Student: The target is a TonB C-terminal domain-containing protein from a Flavobacteriales bacterium: MNKLIITLFLIVPLVGLSQSSEELKFDELFTQLDTMPTYVDGEEALLQFFNENSSMKFIKKKKYGSLVSINFIVSKEGKVYEPKVLVSTTKEKGEEVKRLILLTHWEPGIRKGKKVNVSHNLVVNVE

The starting design is a 68-residue minibinder: DEKKLIELIIEQLEEFGVSEEIIEELRKRLNDDDADKMVDFIFRTVSKDAKNGELFSFLREFYRFFLQ

Here is the predicted structure of the unmutated complex.
């Protein structure tokens, strides 16, 4: 019964994604998480990591021009999977952020006291 | 270009399934409002209709950068 329901739900958008083992729904995920995923040592450490591992310059500011928005899964083990660029002012910057995010490790999200796989979003500014 | 970035955000909102009525209003305002006002309006308007946690997370990250 549960497998059939999950399969039907995933087929409705016709994209055919299998995510039953992760048990996360977007609406339920957002409202039922106790703790969102965080980068170890915080956002400034993330920015430093990007700058140390890229020829591009990542800055703490600022609003416009060269923003990249990226969605990715943070697993319950803190690993990054399935990065997807949602918004990028240039293709090259989006691809670089996608490469970089795969190298990061995160504190996982918590739901009902347990580590869970979570879809997470990040916006970064690339000069 | 601020306007180009806001246009890209609106396109992504369509991909998330935001209602056509909201999208039309956003596009109408694009010519009149500056980028800060557009981001604030997007967040306030779409968050009322946002039942999708991924959509809300997407918007929250932009709001955090634009209106902090």
């Amino acid at each position: 019964m549960n497998k059939l329901i999950i399969t039907l739900f995933l087929i409705v958008p016709l994209v055919g994604l299998s995510q039953s083992s992760e048990e996360l729904k977007f609406d339920e995920l957002f409202t039922q998480l106790d703790t969102m995923p965080t980068y170890v040592d915080g956002e400034e450490a993330l920015l430093q990591f990007f700058n140390e591992n890229s020829s591009m310059k990542f800055i703490k500011k600022k609003k416009y021009g060269s923003l990249v928005s990226i969605n990715f899964i943070v697993s319950k083990e803190g690993k990054v999977y399935e990065p997807k660029v949602l918004v990028s002012t240039t293709k090259e910057k989006g691809e670089e952020v996608k490469r970089l995010i795969l190298l990061t490790h995160w504190e996982p999200g918590i739901r009902k006291g347990k580590k869970v796989n979570v879809s997470h979003n990040l916006v970064v500014n690339v000069e | 270009d601020e306007k180009k970035l806001i246009e890209l955000i609106i396109e992504q909102l369509e991909e998330f399934g935001v209602s056509e009525e909201i999208i039309e209003e956003l596009r109408k305002r694009l010519n009149d409002d500056d980028a800060d006002k557009m981001v604030d309006f997007i967040f306030r308007t779409v968050s009322k209709d946002a039942k999708n946690g991924e959509l809300f997370s997407f918007l929250r990250e932009f709001y955090r950068f634009f209106l902090q």

How does it sit?

Tutor: Its first and fourth helices lie against the target's strands, around Leu67, Leu86, Val87, Asn121 and Val123. Its third helix meets a target loop carrying Lys63 and Tyr64. All structures and outcomes here are computed predictions, with nothing measured in a lab.

Student: One mutant combines the binder replacements Asp36Met, Lys51Val, Phe58Met and Glu61Met. On the target, Asp36 bonds to Lys63 and Tyr64, Phe58 rests on Leu86 and Val87, and Glu61 meets Asn121. Lys51 has no regular partner. What happens?

Tutor: The set is expected to hurt badly, and no reliable pose emerges. Losing a salt bridge or an aromatic ring could matter, but the four effects can't be separated.

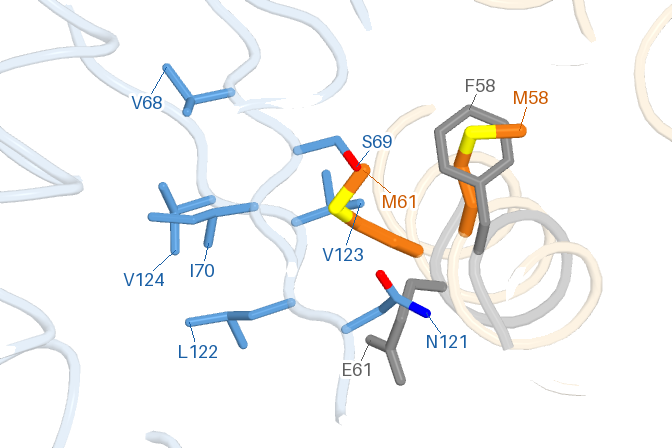
Phe58Met and Glu61Met overlaid on the earlier pose near target Ser69, Asn121 and Val123, with old side chains gray, new ones orange and target residues blue. Here and below, any dashes link polar atoms that lie close in one sampled model; the discussion ignores those that don't recur across predictions.

Student: Back on the starting design, Leu8 touches the target's Val87. What about Leu8Val?

Tutor: That is predicted to diminish binding, and the binder's placement becomes uncertain. Valine is shorter and less comfortable in a helix, either of which might explain it.

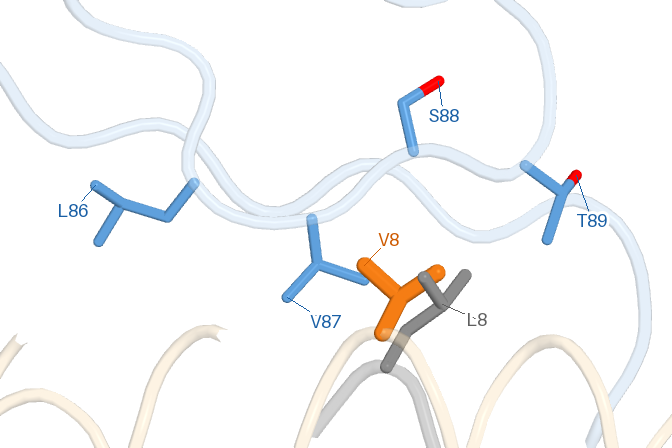
Leu8Val near target Leu86, Val87, Ser88 and Thr89.

Student: And Leu8Lys, at that same contact with Val87?

Tutor: The modelled interface holds about level, so the starting design stays. Lys8 lies against the target's Ser88 and Thr89, while the binder's Ile9 picks up Val87. Perhaps this position needs a long, helix-friendly side chain more than a strictly nonpolar one.

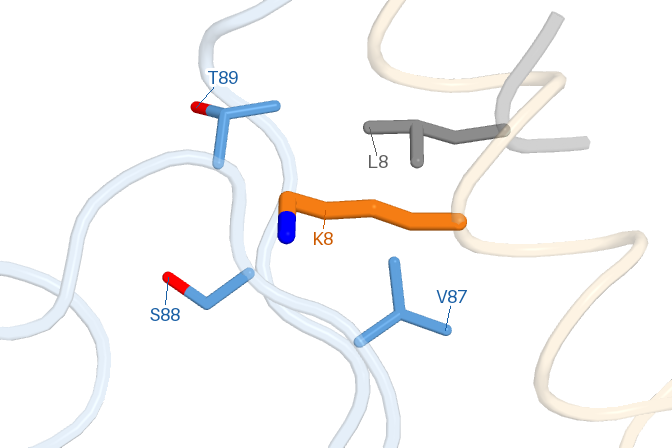
Leu8Lys with target Val87, Ser88 and Thr89.

Student: Glu61 in the fourth helix sits against the target's Asn121. How does Glu61Ala fare?

Tutor: It is expected to help, and becomes the best design so far. Ala61 still touches Asn121, but the binder shifts: Leu5 reaches target Thr89, Ile9 takes over Val87 from Gln12, and Gln68 hydrogen-bonds to target Glu43. A small, uncharged side chain may let the helix settle more easily against the strand.

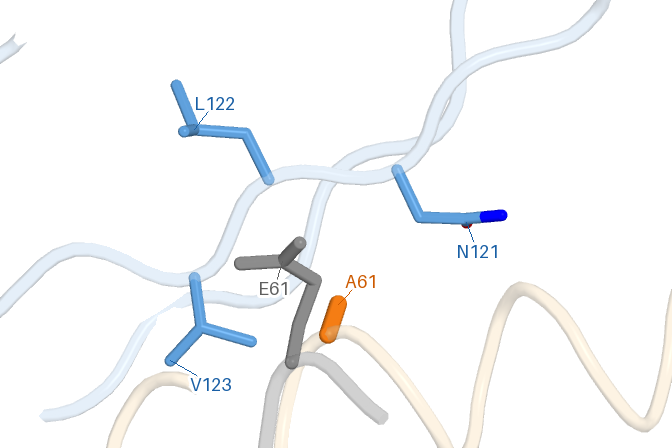
Glu61Ala beside target Asn121, Leu122 and Val123.

Student: With Ala61 in place, what does Phe58Leu do where the ring covers the target's Leu86 and Val87?

Tutor: The modelled interface deteriorates sharply, leaving no dependable pose. Leucine is also hydrophobic, so the patch probably calls for the ring's breadth and flat shape.

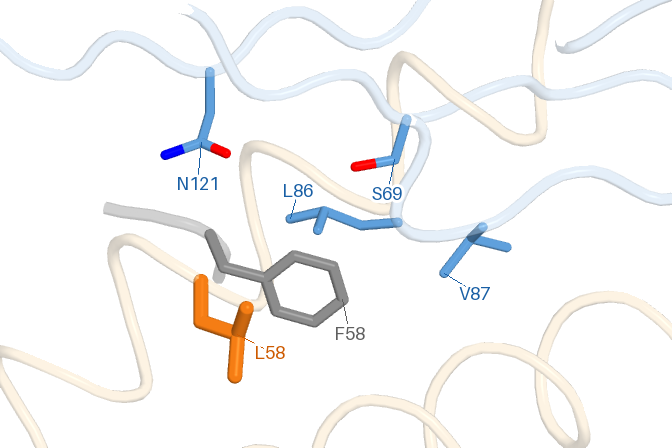
Phe58Leu overlaid on the earlier pose, with target Ser69, Leu86, Val87 and Asn121.

Student: Phe65 now contacts the target's Lys62, Leu67, Val123 and Asn125. What about Phe65His?

Tutor: It is predicted to boost binding greatly, and is carried forward. His65 keeps Leu67 and Val123, leans on target Lys61 and Lys63, and hydrogen-bonds to the backbone of Lys62 and Lys63. As the pose adjusts, the binder's Asp36 regains its salt bridge to Lys63. Histidine likely suits this border between strand and loop because its ring can both pack and hydrogen-bond.

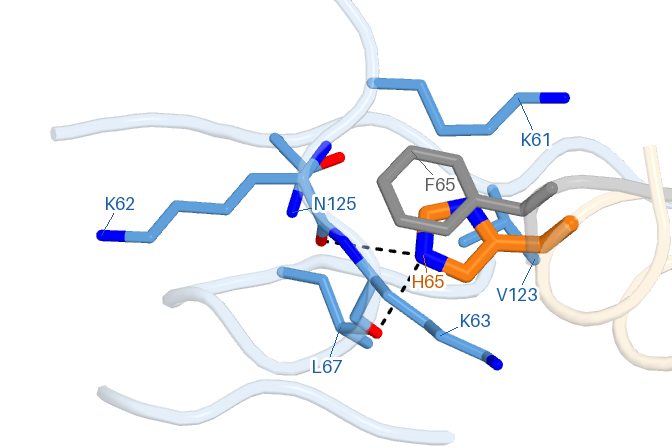
Phe65His among target Lys61, Lys62, Lys63, Leu67, Val123 and Asn125.

Student: Nearby, the binder's Phe62 spans target Leu67, Ser69, Val87 and Val123. And Phe62Leu?

Tutor: The modelled interface improves, making this the best design so far. Leu62 only grazes Val123, yet in the shifted pose Phe58 reaches target Ser69 and the backbone of His65 bonds to target Lys61. The binder's Ser57 loses its hydrogen bond to Asn121. Less bulk here may let the neighbours fit better.

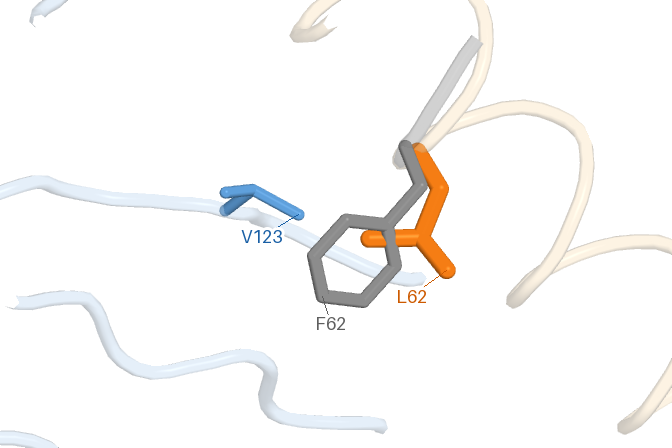
Phe62Leu near target Val123, with the old binder overlaid on the new pose.

Student: In the first helix, Glu2 lies against the target's Tyr64. What comes of Glu2Ile?

Tutor: A large drop in binding is predicted. Ile2 still touches Tyr64, but the binder moves and its Leu5 loses that ring, although the backbone of Phe66 gains a bond to target Lys63. A branched, nonpolar residue may be awkward at this helix tip, near a lysine-rich target loop.

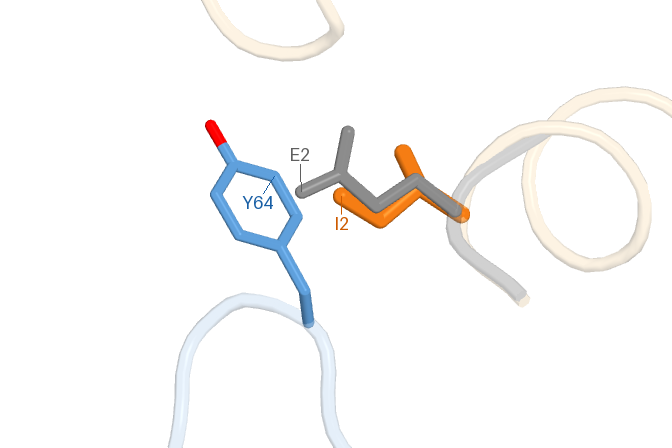
Glu2Ile beside target Tyr64.

Student: Phe58 currently touches the target's Ser69, Leu86 and Val87. What about Phe58Tyr?

Tutor: It is expected to hurt severely, and the binder has no trustworthy placement. The added hydroxyl may be crowded or buried without a partner. Taken with the leucine result, this suggests a site closely fitted to phenylalanine.

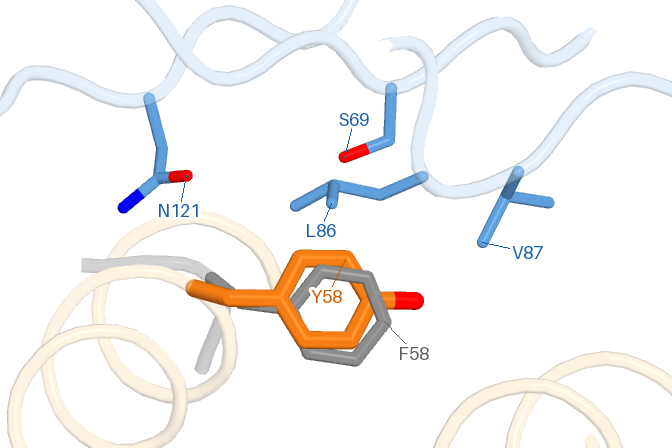
Phe58Tyr with target Ser69, Leu86, Val87 and Asn121.

Student: The binder's Glu15 makes no lasting contact with the target. How does Glu15Lys turn out?

Tutor: Predicted binding is essentially unchanged, and it isn't kept. The pose moves, but Lys15 finds no partner either, so the charge here seems to matter little.

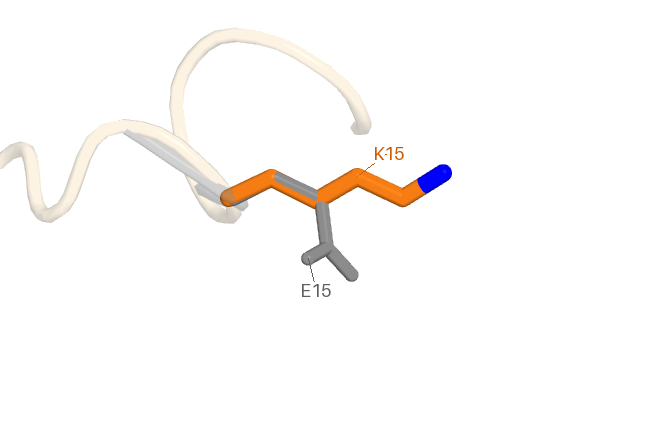
Glu15Lys, with the old binder overlaid on the new pose and no target residue close enough to draw.

Student: Lys28, in the second helix, also lacks a target partner. And Lys28Arg?

Tutor: It is expected to make little difference. The binder shifts, but Arg28 stays clear of the target and carries the same charge as before, which probably explains it.

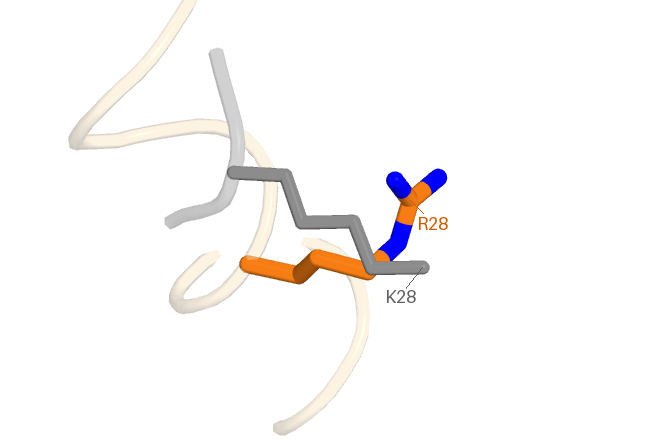
Lys28Arg, with no target residue near enough to show.

Student: The binder's Leu5 nestles against target Tyr64 and Leu67. What does Leu5Val do?

Tutor: The modelled interface comes out much the same, so Leu5 stays. Val5 keeps both partners and adds Gly65. The binder's Leu8 and Ile9 reach Val87 and Ser57 bonds to Asn121 again, while Gln12 leaves Val87, Phe16 leaves Leu86 and Asp36 loses its salt bridge. Those gains and losses may cancel.

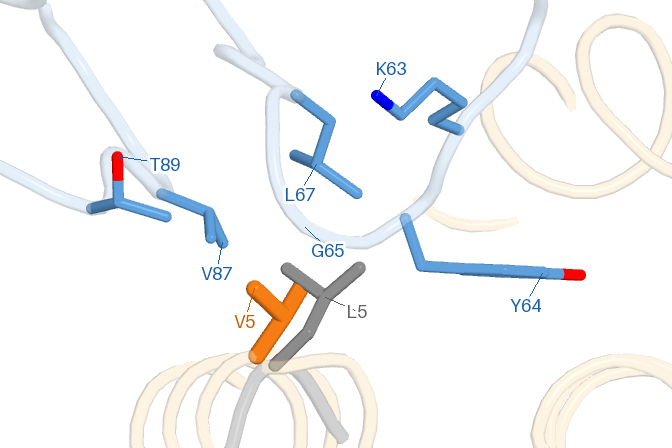
Leu5Val with target Tyr64, Gly65, Leu67 and their neighbours.

Student: Returning to Glu2 and its contact with the target's Tyr64, what about Glu2Asp?

Tutor: No real change in binding is predicted. Asp2 still meets Tyr64, though the binder's Phe58 slips off target Ser69. Set beside isoleucine, this hints that an acidic or polar character matters more than length.

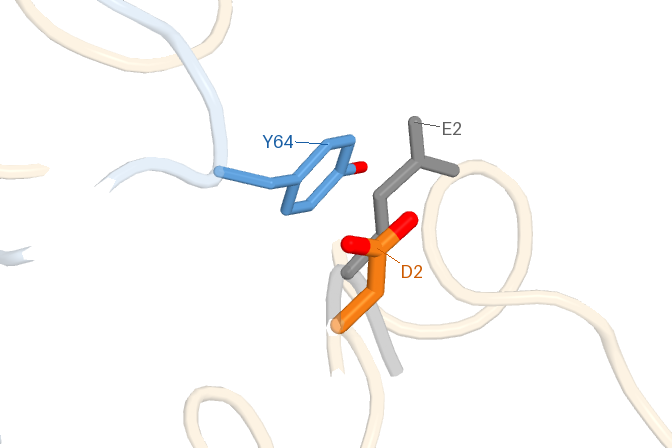
Glu2Asp next to target Tyr64.

Student: Another mutant combines Ser47Tyr, Ala61Ile, Leu62Tyr and Tyr63Trp. Ala61 touches target Asn121, Leu62 brushes Val123, and the other two have no consistent contact. The outcome?

Tutor: The modelled interface deteriorates heavily, with no credible pose. Every replacement adds bulk, including at 61 and 62, where smaller residues were favored. Crowding is plausible, but can't be pinned on one position.

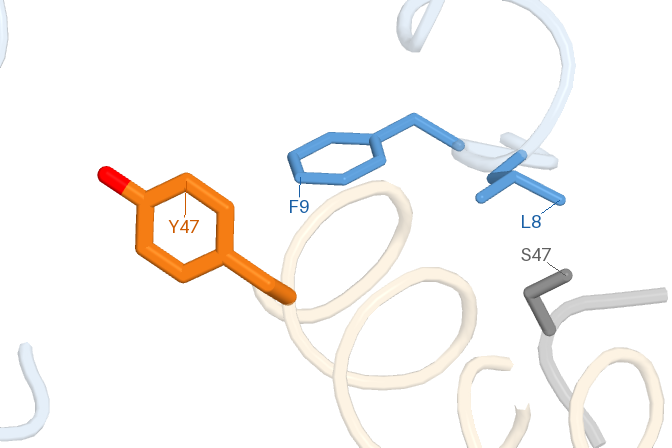
Ser47Tyr overlaid on the earlier pose, near the target's Leu8 and Phe9.

Student: The binder's Phe56 touches Phe9 and Ile11 near the target's N-terminus. How about Phe56Met?

Tutor: It is expected neither to help nor to hurt, and is left behind. Met56 meets the target's Phe30 instead as the pose moves, suggesting that the original contacts are dispensable.

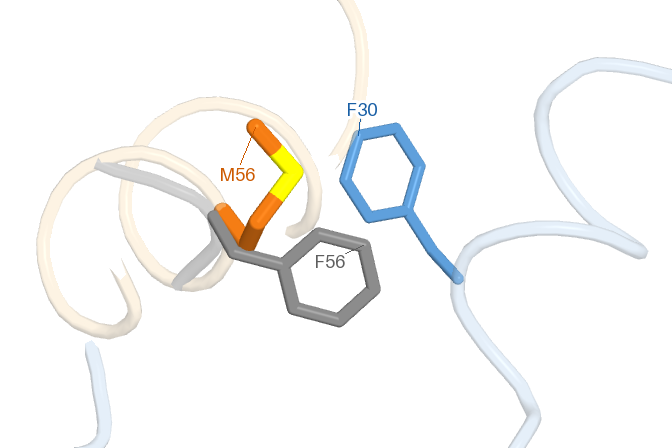
Phe56Met near target Phe30, with the old binder overlaid on the new pose.

Student: Arg44 in the third helix has no stable target contact. And Arg44Val?

Tutor: The modelled interface is about as good as before. The pose shifts, but Val44 also goes without a steady partner, so this position probably contributes little.

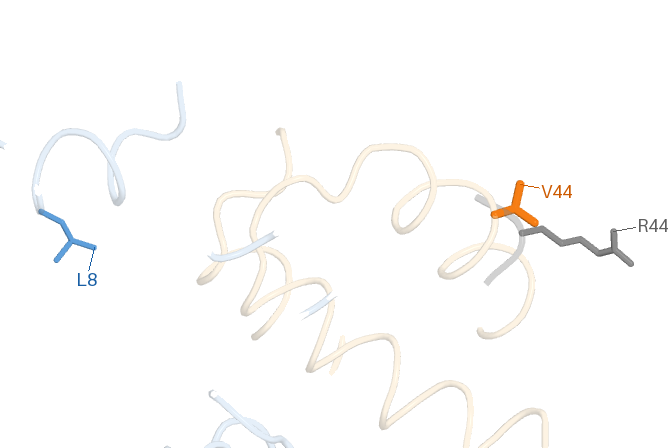
Arg44Val near the target's Leu8.

Student: What about Asp1Ser, Glu15Lys, Phe56Lys and Ser57Gly together? The first two positions have no regular partners, Phe56 touches target Phe9 and Ile11, and Ser57 skims Asn71, Ser119, His120 and Asn121.

Tutor: Together they are predicted to boost binding, giving a new best design so far. The backbone of Gly57 hydrogen-bonds to Asn121, while Ser1, Lys15 and Lys56 make no lasting contact. Phe58 leaves target Ser69, and His65 stops packing against target Lys61. Glycine may allow a closer approach, but no mutant isolates it, and Glu15Lys alone was neutral.

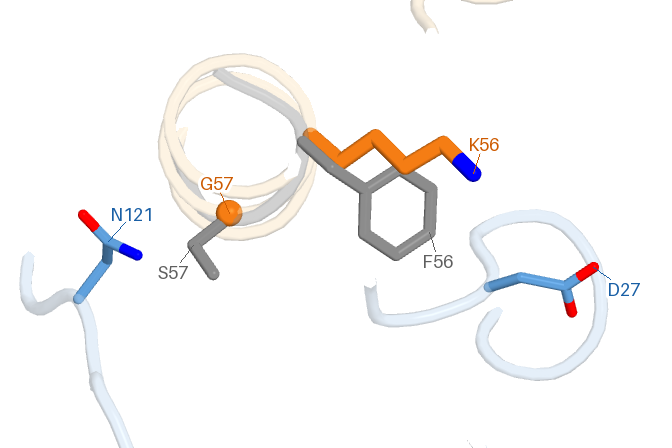
Phe56Lys and Ser57Gly near target Asp27 and Asn121, with the old binder overlaid on the new pose.

Student: In that design, Asp36 forms a salt bridge with target Lys63, and both hydrogen-bonds to and packs against Tyr64. What does Asp36Gly do?

Tutor: It is expected to hurt a great deal. Gly36 loses hold of the target, the binder's Ala35 loses its bond to Tyr64, Val39 leaves that ring, and Phe16 leaves Leu86. Phe66 does gain target Leu67. The aspartate seems to anchor the loop, and glycine may also loosen the helix.

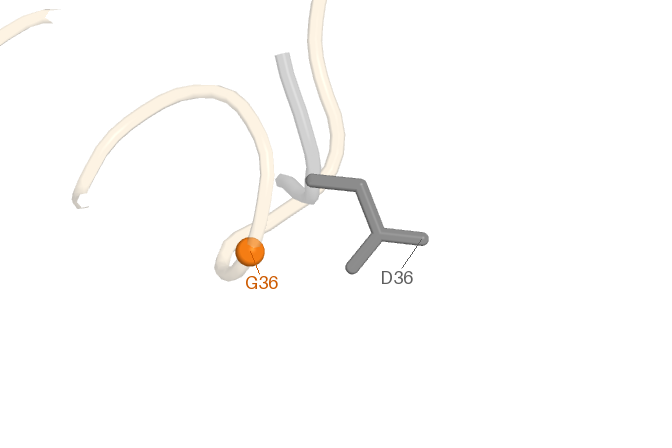
Asp36Gly, with the old binder overlaid on the new pose and no target residue close enough to draw.

Student: Consider Glu2Gln, Leu5Met, Arg64Glu and Phe66Asn together. On the target, Glu2 touches Tyr64, Leu5 touches Tyr64 and Leu67, Arg64 bonds through its backbone to Lys61, and Phe66 lies on Lys63 and Tyr64. What happens?

Tutor: This mutant is predicted to diminish binding steeply. Gln2 only skirts Tyr64 and Gly65, and Glu64 has no steady partner. Met5 extends to Val87 and Thr89, and Asn66 hydrogen-bonds to Lys62 and Tyr64, but the binder's Ala35, Asp36 and His65 lose backbone bonds to the loop. A disturbed grip there is a likely cause, though no single replacement can be blamed.

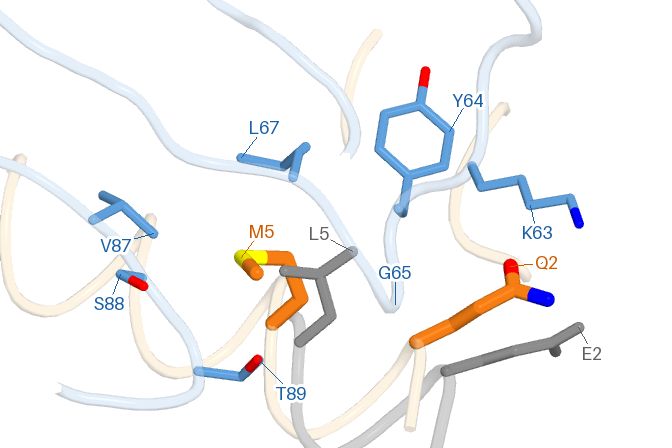
Leu5Met and Glu2Gln with target Tyr64, Gly65, Leu67, Val87 and Thr89.

Student: Which design is best overall?

Tutor: The one carrying Asp1Ser, Glu15Lys, Phe56Lys, Ser57Gly, Glu61Ala, Phe62Leu and Phe65His. Its modelled interface is far better than the starting one, and is predicted with confidence.

Its sequence is: SEKKLIELIIEQLEKFGVSEEIIEELRKRLNDDDADKMVDFIFRTVSKDAKNGELKGFLRALYRHFLQ

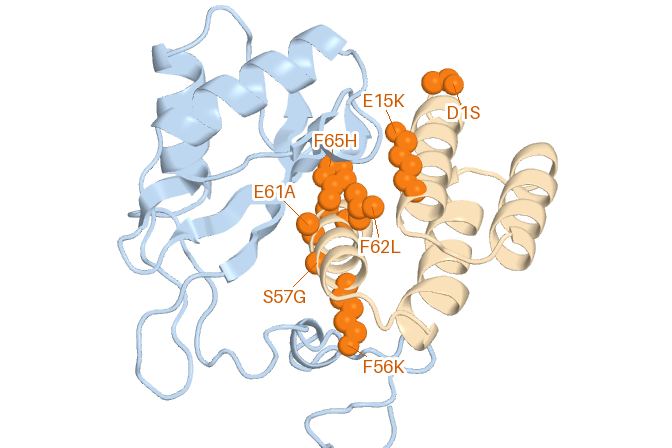
The whole final complex, with the target pale blue, the binder pale orange and side chains that differ from the start as orange spheres.

Student: So what does this target want from a binder?

Tutor: The predictions favor a firm hold on two regions. At the target's loop from Lys61 to Tyr64, they favor the binder's Asp36 for its salt bridge and hydrogen bonds, and His65 for packing while bonding to the backbone. Around Tyr64 they favor an acidic residue at binder position 2 and leucine or valine at 5. Phe66 also packs there, though it was never changed alone.

On the strands, they favor Phe58 over the target's Leu86 and Val87, with modest side chains nearby: alanine at 61, leucine at 62 and, less certainly, glycine at 57 beside Asn121. Binder positions 15, 28, 44 and 56 appear tolerant.

They argue against leucine or tyrosine at 58, glycine at 36, isoleucine at 2, valine at 8 and, tentatively, extra bulk at 61 and 62.